The target is a bacterial DUF3846 domain-containing protein.

Target sequence: MSKYCKYIIIKDNELKILKTKRMTDLVKRELGVFDYRDYLFEEDLSIYLLVKDLSIYDDDTTIIYRGYLNDCDGVFNGTVIFTKMDELGYVSLSNNDVDLILKHLCKLPNGLFEMRYSIDNTYQSFDC

Starting minibinder sequence: MSEEEQQEALDKLKKVVEEKMDELSPNRQAGVTYLIERAEKYIGNERALKNLMDQVVERLAILQ

A model of the two together, with the target as the first chain:
């Protein structure tokens, strides 16, 4: 019996919070059958950001990030999925996990999403 | 690499971007513009600058 897994997906300049009973199939459908790249978003909660392995060939910039991935800046292209995993596989994002992820995101006027690792702009910044 | 050499490398890349900008979709233009803006803030930090410039180069290379 499959459990519903809650995930966040950013695609086509839209962020959606959705559920699926078939998370593995969802990831293959959205990111590709062969491989995707997973990036650690939050270690203590095992939250990951998934992108297509060859995402640079996708048309659209989706997320610009600041102070992430070893305190560096950069860009993700194509569909992006936030998910949670344990040693057995995909686990549903909790409401608190979703709130945490959304605190790190804002939609810019140009339609892109900006992801900042620090949520307190008055004190903490990250350098590369 | 000195900061002057870093700025020269970035200026050279910016010139290539200007020549190819119209070939990118508007959304890709926004991404590349962001990467260049951030790269200018990291003059003096060779690792961060290279990381950002490499991301720009990758995005220009897909036009080939």
């Amino acid at each position: 019996m499959s459990k519903y897994c809650k995930y966040i997906i950013i695609k086509d300049n839209e962020l959606k919070i959705l559920k699926t009973k078939r998370m593995t199939d969802l990831v293959k459908r959205e990111l590709g059958v062969f491989d995707y790249r997973d990036y650690l978003f939050e270690e203590d909660l095992s939250i990951y950001l998934l992108v297509k392995d060859l995402s640079i060939y996708d048309d659209d910039t989706t997320i610009i990030y600041r102070g992430y991935l070893n305190d560096c800046d950069g860009v993700f292209n194509g569909t992006v999925i936030f998910t949670k995993m344990d040693e057995l596989g995909y686990v549903s994002l909790s409401n608190n996990d979703v709130d945490l992820i959304l605190k790190h995101l804002c939609k810019l006027p140009n339609g892109l999403f900006e992801m900042r690792y620090s949520i307190d702009n008055t004190y903490q910044s990250f350098d590369c | 690499m000195s900061e002057e050499e870093q700025q020269e490398a970035l200026d050279k890349l910016k010139k290539v971007v200007e020549e190819k900008m119209d070939e990118l979709s508007p959304n890709r233009q926004a991404g590349v513009t962001y990467l260049i803006e951030r790269a200018e803030k990291y003059i003096g930090n060779e690792r961060a600058l290279k990381n950002l410039m490499d991301q720009v180069v990758e995005r220009l290379a897909i036009l080939q």

All structures and binding effects described here are inferred by computation, not observed in experiments.

The first step makes the swap Y34->I in helix 2 of the binder, where the tyrosine rests against target I64 and hydrogen bonds to the backbone of target Y65. Predicted affinity decreases relative to the starting design, which remains the parent sequence, the best design so far. The variant has no reliable bound arrangement, but a short, branched side chain may cover this surface less well than a ring.

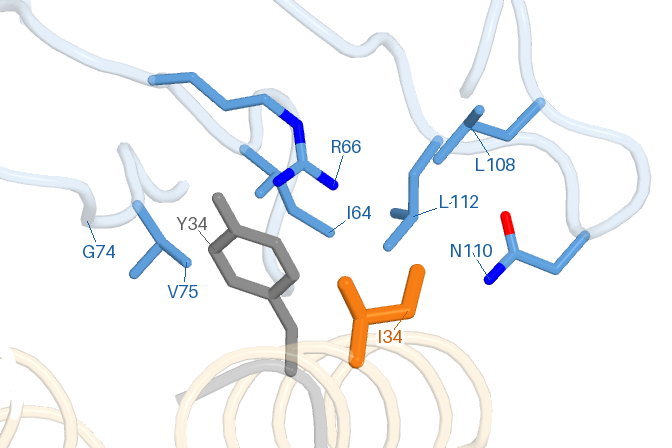
Y34->I, with the old side chain in gray, the new one in orange and target residues, including I64, R66 and V75, in blue. Dashes in these pictures mark polar contacts in a single prediction; only those that persist from model to model count as bonds in the text.

Y34->Q replaces the same tyrosine, with its contacts to target I64 and Y65, by a flexible amide. This variant ranks lower than the parent sequence. Its placement on the target is uncertain, though the result suggests that the ability to hydrogen bond is not enough here.

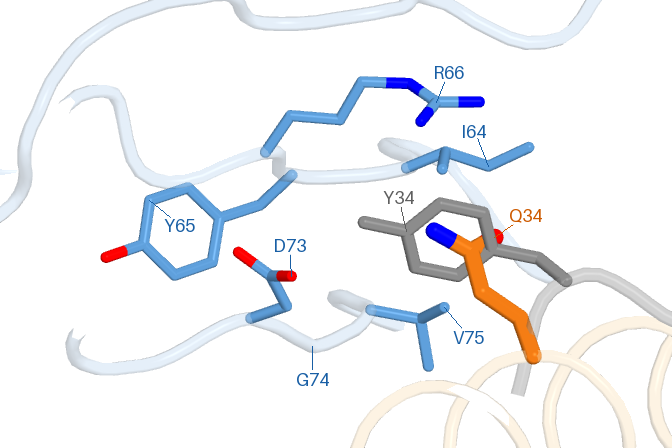
Y34->Q beside target I64, Y65 and R66.

Y34->F keeps the ring that lies against target I64 and removes the hydroxyl that bonds to the target Y65 backbone. The swap is expected to enhance affinity and joins the parent sequence. F34 loses the hydrogen bond but contacts both I64 and R66 of the target. The ring is probably the useful part, offering a flat face to the isoleucine and the long arginine side chain.

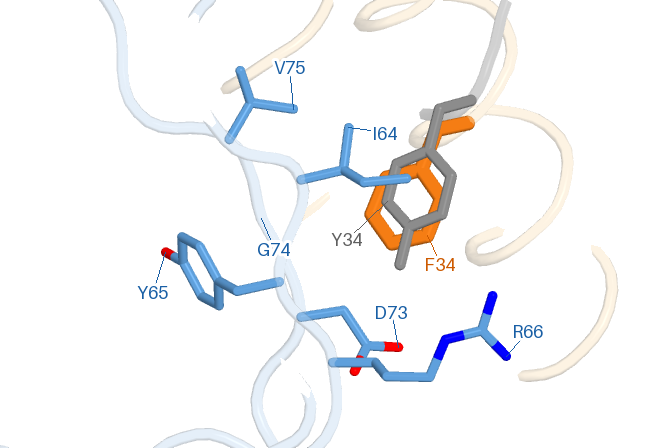
Y34->F with target I64, Y65, R66 and V75.

The next step combines R28->K, Y42->G and R59->W. In helix 2, R28 hydrogen bonds to the backbone of target I56 and D59, and through its own backbone to target D60, while Y42 grazes target D73. In helix 3, R59 bonds to target N77 and the backbone of target V75. Predicted affinity decreases, and the swaps are dropped. No dependable complex emerges. Loss of the arginine hydrogen bonds is a plausible cause, as is a helix loosened by glycine, but the effects cannot be separated.

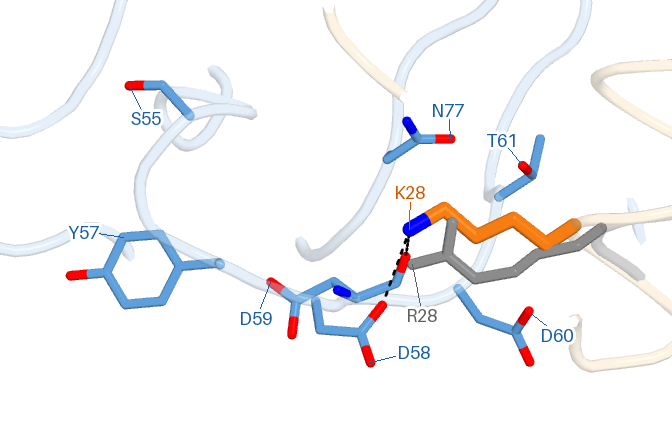
R28->K near target D59, D60 and T61.

F34->R puts a charged side chain in place of the ring that meets target I64 and R66. The variant ranks far lower than the parent sequence. Its contacts cannot be assigned reliably, but arginine would give up aromatic packing and bring a positive charge toward target R66.

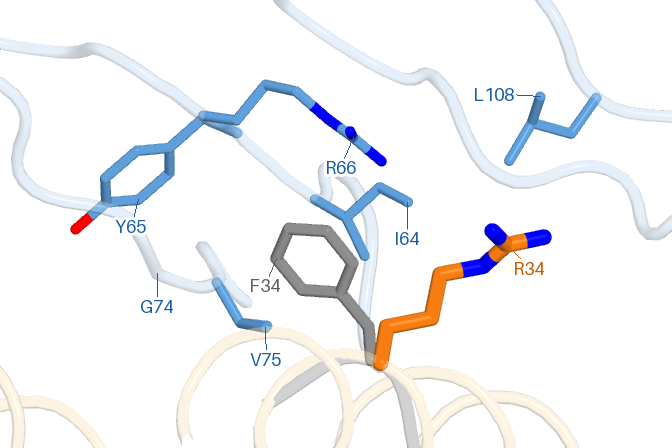
F34->R overlaid on the parent's pose, with target I64, R66 and V75.

N27->V, R28->Y and Q55->Y are made together. Binder N27 hydrogen bonds to target N13 and the T61 backbone and lies against target D60 and L112. Binder R28 bonds to the target backbone at I56 and D59, and binder Q55 does so at D73 and V75. The combination is expected to reduce affinity sharply, and it leaves the binding geometry unresolved. The more hydrophobic replacements probably cannot reproduce these hydrogen bonds, although no single swap can be blamed.

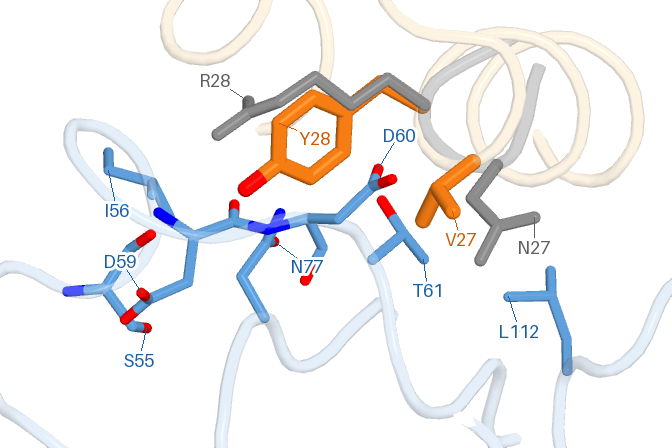
R28->Y and N27->V overlaid on the parent's pose, with target I56, D59, D60 and T61.

Another step joins N27->D with L52->Y and E58->L. Binder N27 sits against target D60 while bonding to N13 and T61; in helix 3, L52 touches target D73 and E58 touches target I56. Predicted affinity decreases greatly. The variant cannot be placed with confidence. Repulsion between the new aspartate and target D60 is one possible cause, and crowding by the tyrosine is another.

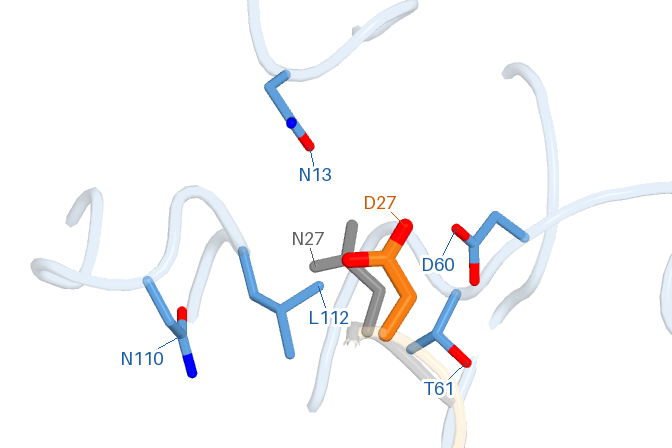
N27->D overlaid on the parent's pose, with target N13, D60 and T61.

The swaps D22->P, R38->D and N45->K come next. Binder D22 in helix 1 and N45 in a loop make no lasting target contact, whereas R38 in helix 2 forms a salt bridge with target D73 and lies near the positive target R66. This design ranks far higher, and all three swaps enter the parent sequence. D38 forms a salt bridge with target R66 while still touching D73, now a like charge. Binder F34 gains contact with target V75, and binder K41 comes near target R66. P22 and K45 stay off the interface, so the charge reversal is the most direct explanation, but it is not tested alone.

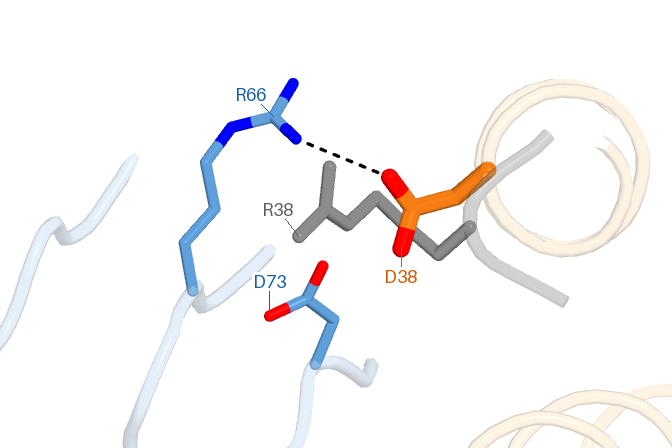
R38->D with target R66 and D73.

G31->Q adds a side chain in helix 2 where the glycine only skims target T61, V75 and L112. A large decrease in predicted affinity follows. Q31 hydrogen bonds to target T62 and N77 and touches V75, but its neighbors change partners: binder S25 moves from target D60 to D59, and binder R28 trades the backbone of target D59 for that of Y57. Glycine probably permits a close approach that the added bulk disturbs.

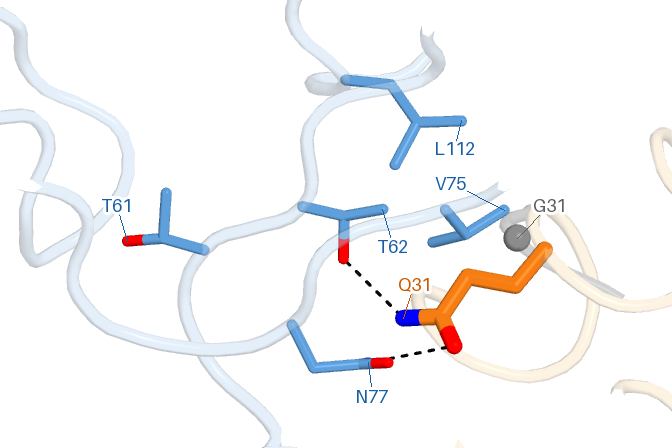
G31->Q among target T61, T62, V75 and N77.

A30->V enlarges a helix 2 residue that rests on target L112. The variant ranks far lower than the parent sequence. V30 touches the same leucine, so the contacts do not explain the loss. A branched side chain may fit the space, or the helix, less well than alanine.

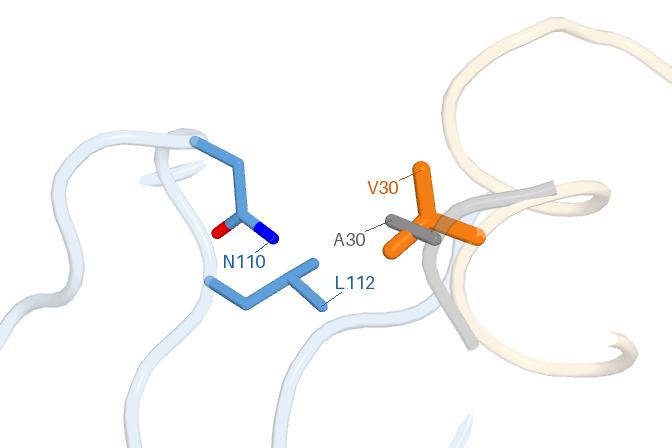
A30->V beside target N110 and L112.

F34->I exchanges the ring that now spans target I64, R66, G74 and V75 for an aliphatic side chain. This swap is expected to reduce affinity substantially. No trustworthy pose results, as with the earlier isoleucine here, which suggests that hydrophobicity cannot substitute for the ring's shape and reach.

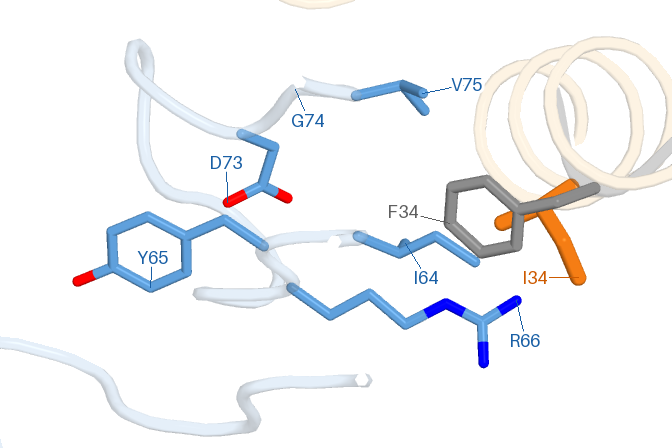
F34->I with target I64, R66, G74 and V75.

R59->Q changes the helix 3 arginine that lies against target V75 and hydrogen bonds to its backbone and to target N77. Predicted affinity increases, and the swap is carried forward. Q59 keeps a bond to target N77, gives up V75 and settles against I56. A shorter, neutral amide may suit this partly hydrophobic spot while still serving the asparagine.

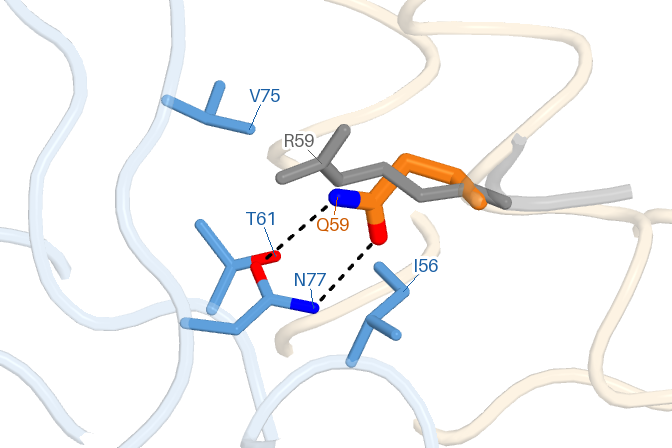
R59->Q near target I56, V75 and N77.

K41->A removes a positive charge in helix 2 that lies close to target R66. The design ranks far lower than the parent sequence. A41 has no persistent target contact, and relieving a like-charge pair would ordinarily help, so the contacts leave the result unexplained. The lysine might support the binder's own structure or its charge balance with the target.

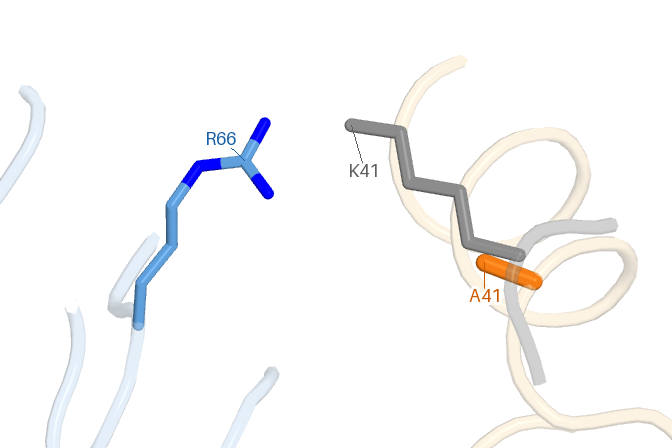
K41->A beside target R66.

A30->G, F34->L and K45->A form one step. Binder A30 contacts target N110 and L112, F34 covers target I64, R66, G74 and V75, and K45 has no stable partner on the target. Predicted affinity decreases steeply. G30 hardly reaches its former partners, L34 retains only target I64, and binder D38 no longer rests on target D73. Thinner packing probably outweighs a new salt bridge between binder R28 and target D60, though each swap's share is unknown.

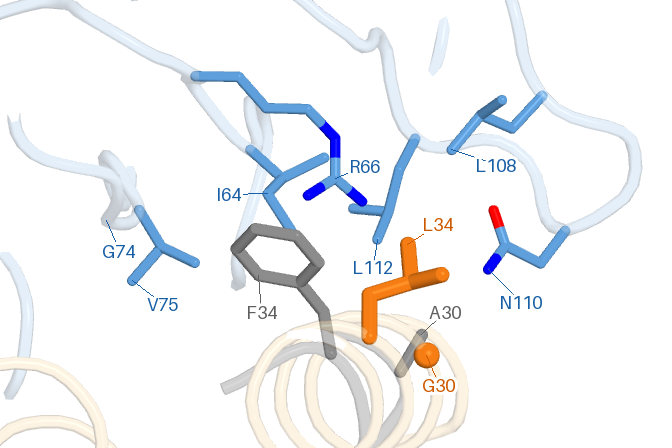
F34->L and A30->G with target I64, R66, V75, N110 and L112.

E40->Q, V56->A and A61->S alter binder positions in helices 2 and 3 that have no regular contact with the target. Predicted affinity is about unchanged, and the parent sequence is retained. Only S61 reaches the target, brushing Y57, which is consistent with these positions contributing little to the interface.

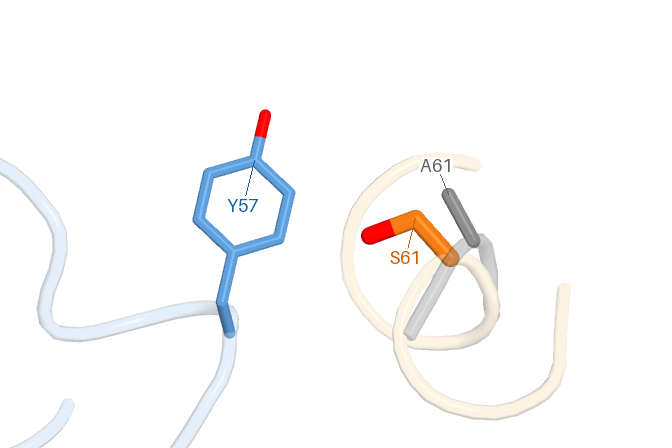
A61->S beside target Y57.

M21->F changes a helix 1 residue that lies outside the interface. The variant ranks about level with the parent sequence and is not adopted. F21 does not engage the target either, which probably explains the tolerance.

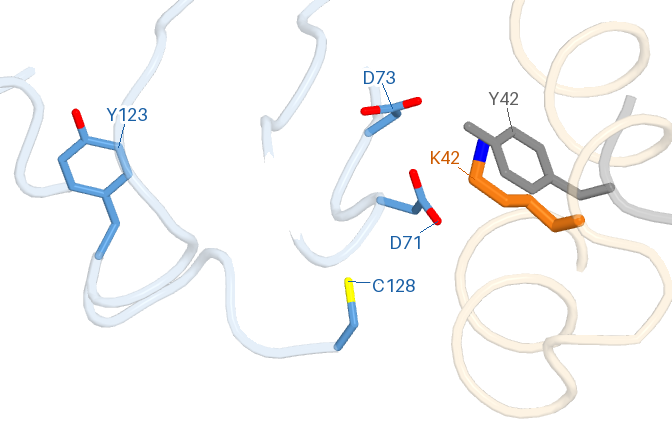
M21->F, with no target residue near enough to be drawn.

E23->R reverses a charge in helix 1, again at a position without a consistent target contact. The swap is expected to leave affinity much the same, so the parent sequence stands. R23 finds no partner on the target, and its charge is presumably too distant to matter.

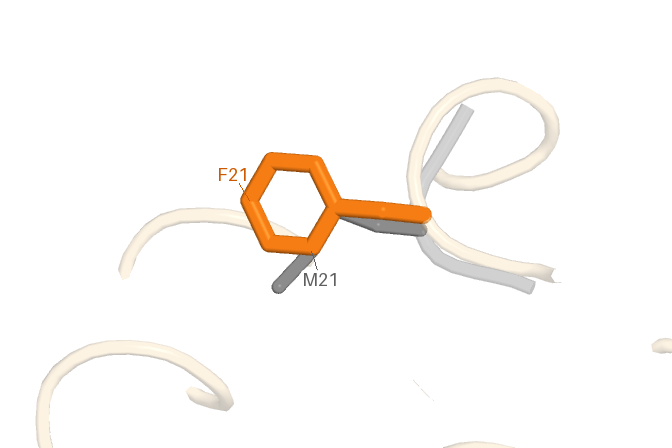
E23->R, with no target residue within drawing range.

Y42->K replaces the helix 2 tyrosine that lightly touches target D73. Predicted affinity decreases by a wide margin. K42 forms salt bridges with target D71 and D73, and binder K45 also pairs with D71, so the new contacts do not account for the loss. Exposed salt bridges often yield little net energy, and the tyrosine may have a structural role within the binder.

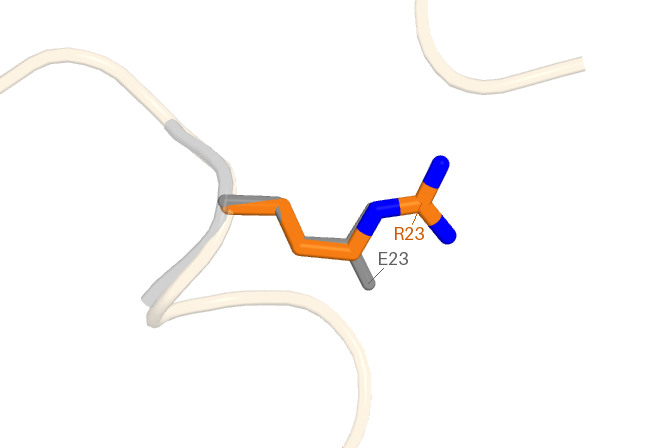
Y42->K with target D71, D73, Y123 and C128.

Y42->R, L52->I and E58->D are applied together. Binder Y42 and L52 both border target D73, the tyrosine only faintly, and binder E58 lies against target I56. The variant ranks far lower and is set aside. R42 forms a salt bridge with target D73, and I52 and D58 keep their positions' partners, but binder D38 loses its salt bridge with target R66 and binder A30 loses target N110. Those losses may contribute, as may removal of the tyrosine itself, but the swaps are not isolated.

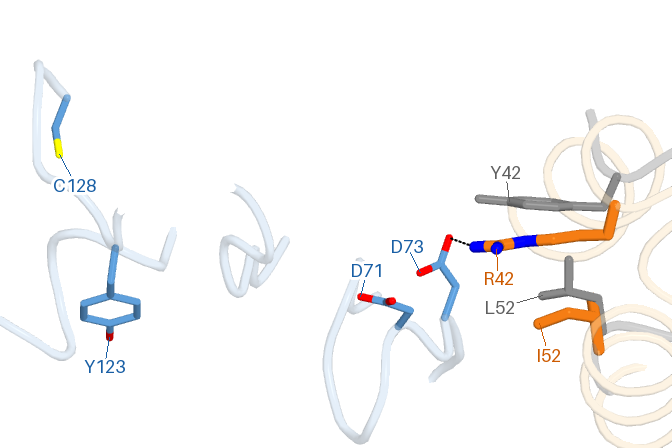
Y42->R and L52->I with target D71, D73, Y123 and C128.

The best design overall carries D22->P, Y34->F, R38->D, N45->K and R59->Q. It ranks far higher than the starting design, and its interface is predicted with confidence.

Final sequence: MSEEEQQEALDKLKKVVEEKMPELSPNRQAGVTFLIEDAEKYIGKERALKNLMDQVVEQLAILQ

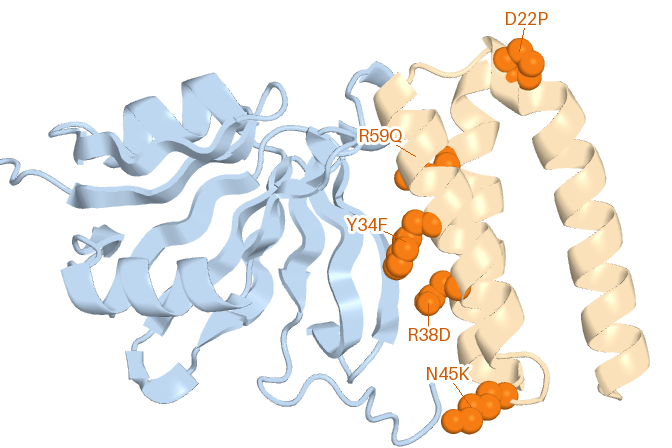
The final complex, with the target in pale blue, the binder in pale orange and side chains that differ from the start as orange spheres.

The predictions favor a binder that meets this target with helices 2 and 3. At binder position 34 they favor phenylalanine, which covers target I64, R66, G74 and V75; tyrosine ranks lower, and isoleucine, glutamine and arginine all reduce predicted affinity. Nearby, they favor small residues, with A30 against target N110 and L112 and glycine at position 31. Aspartate at 38, paired with target R66, belongs to the largest gain, although it arrives together with P22 and K45.

Polar binder side chains supply the surrounding hydrogen bonds, many to the target backbone: S25 to target D60, N27 to N13 and T61, R28 to I56 and D59, N51 to D73, and Q55 to D73 and V75. At position 59, facing target I56 and N77, glutamine is preferred to arginine. Further packing comes from binder L35 on target G74 and V75, L52 on target D73, and E58 and I62 on target I56, none of them tested singly.

The predictions disfavor added bulk at binder positions 30 and 31, loss of the ring at 34, alanine in place of K41, a positive residue in place of Y42, and the tested combinations that replace N27 or R28. The swaps at 21, 23, 40, 56 and 61 are tolerated without benefit. Extra hydrogen bonds or salt bridges do not by themselves raise predicted affinity, and preserving the close fit of helix 2 appears to matter more.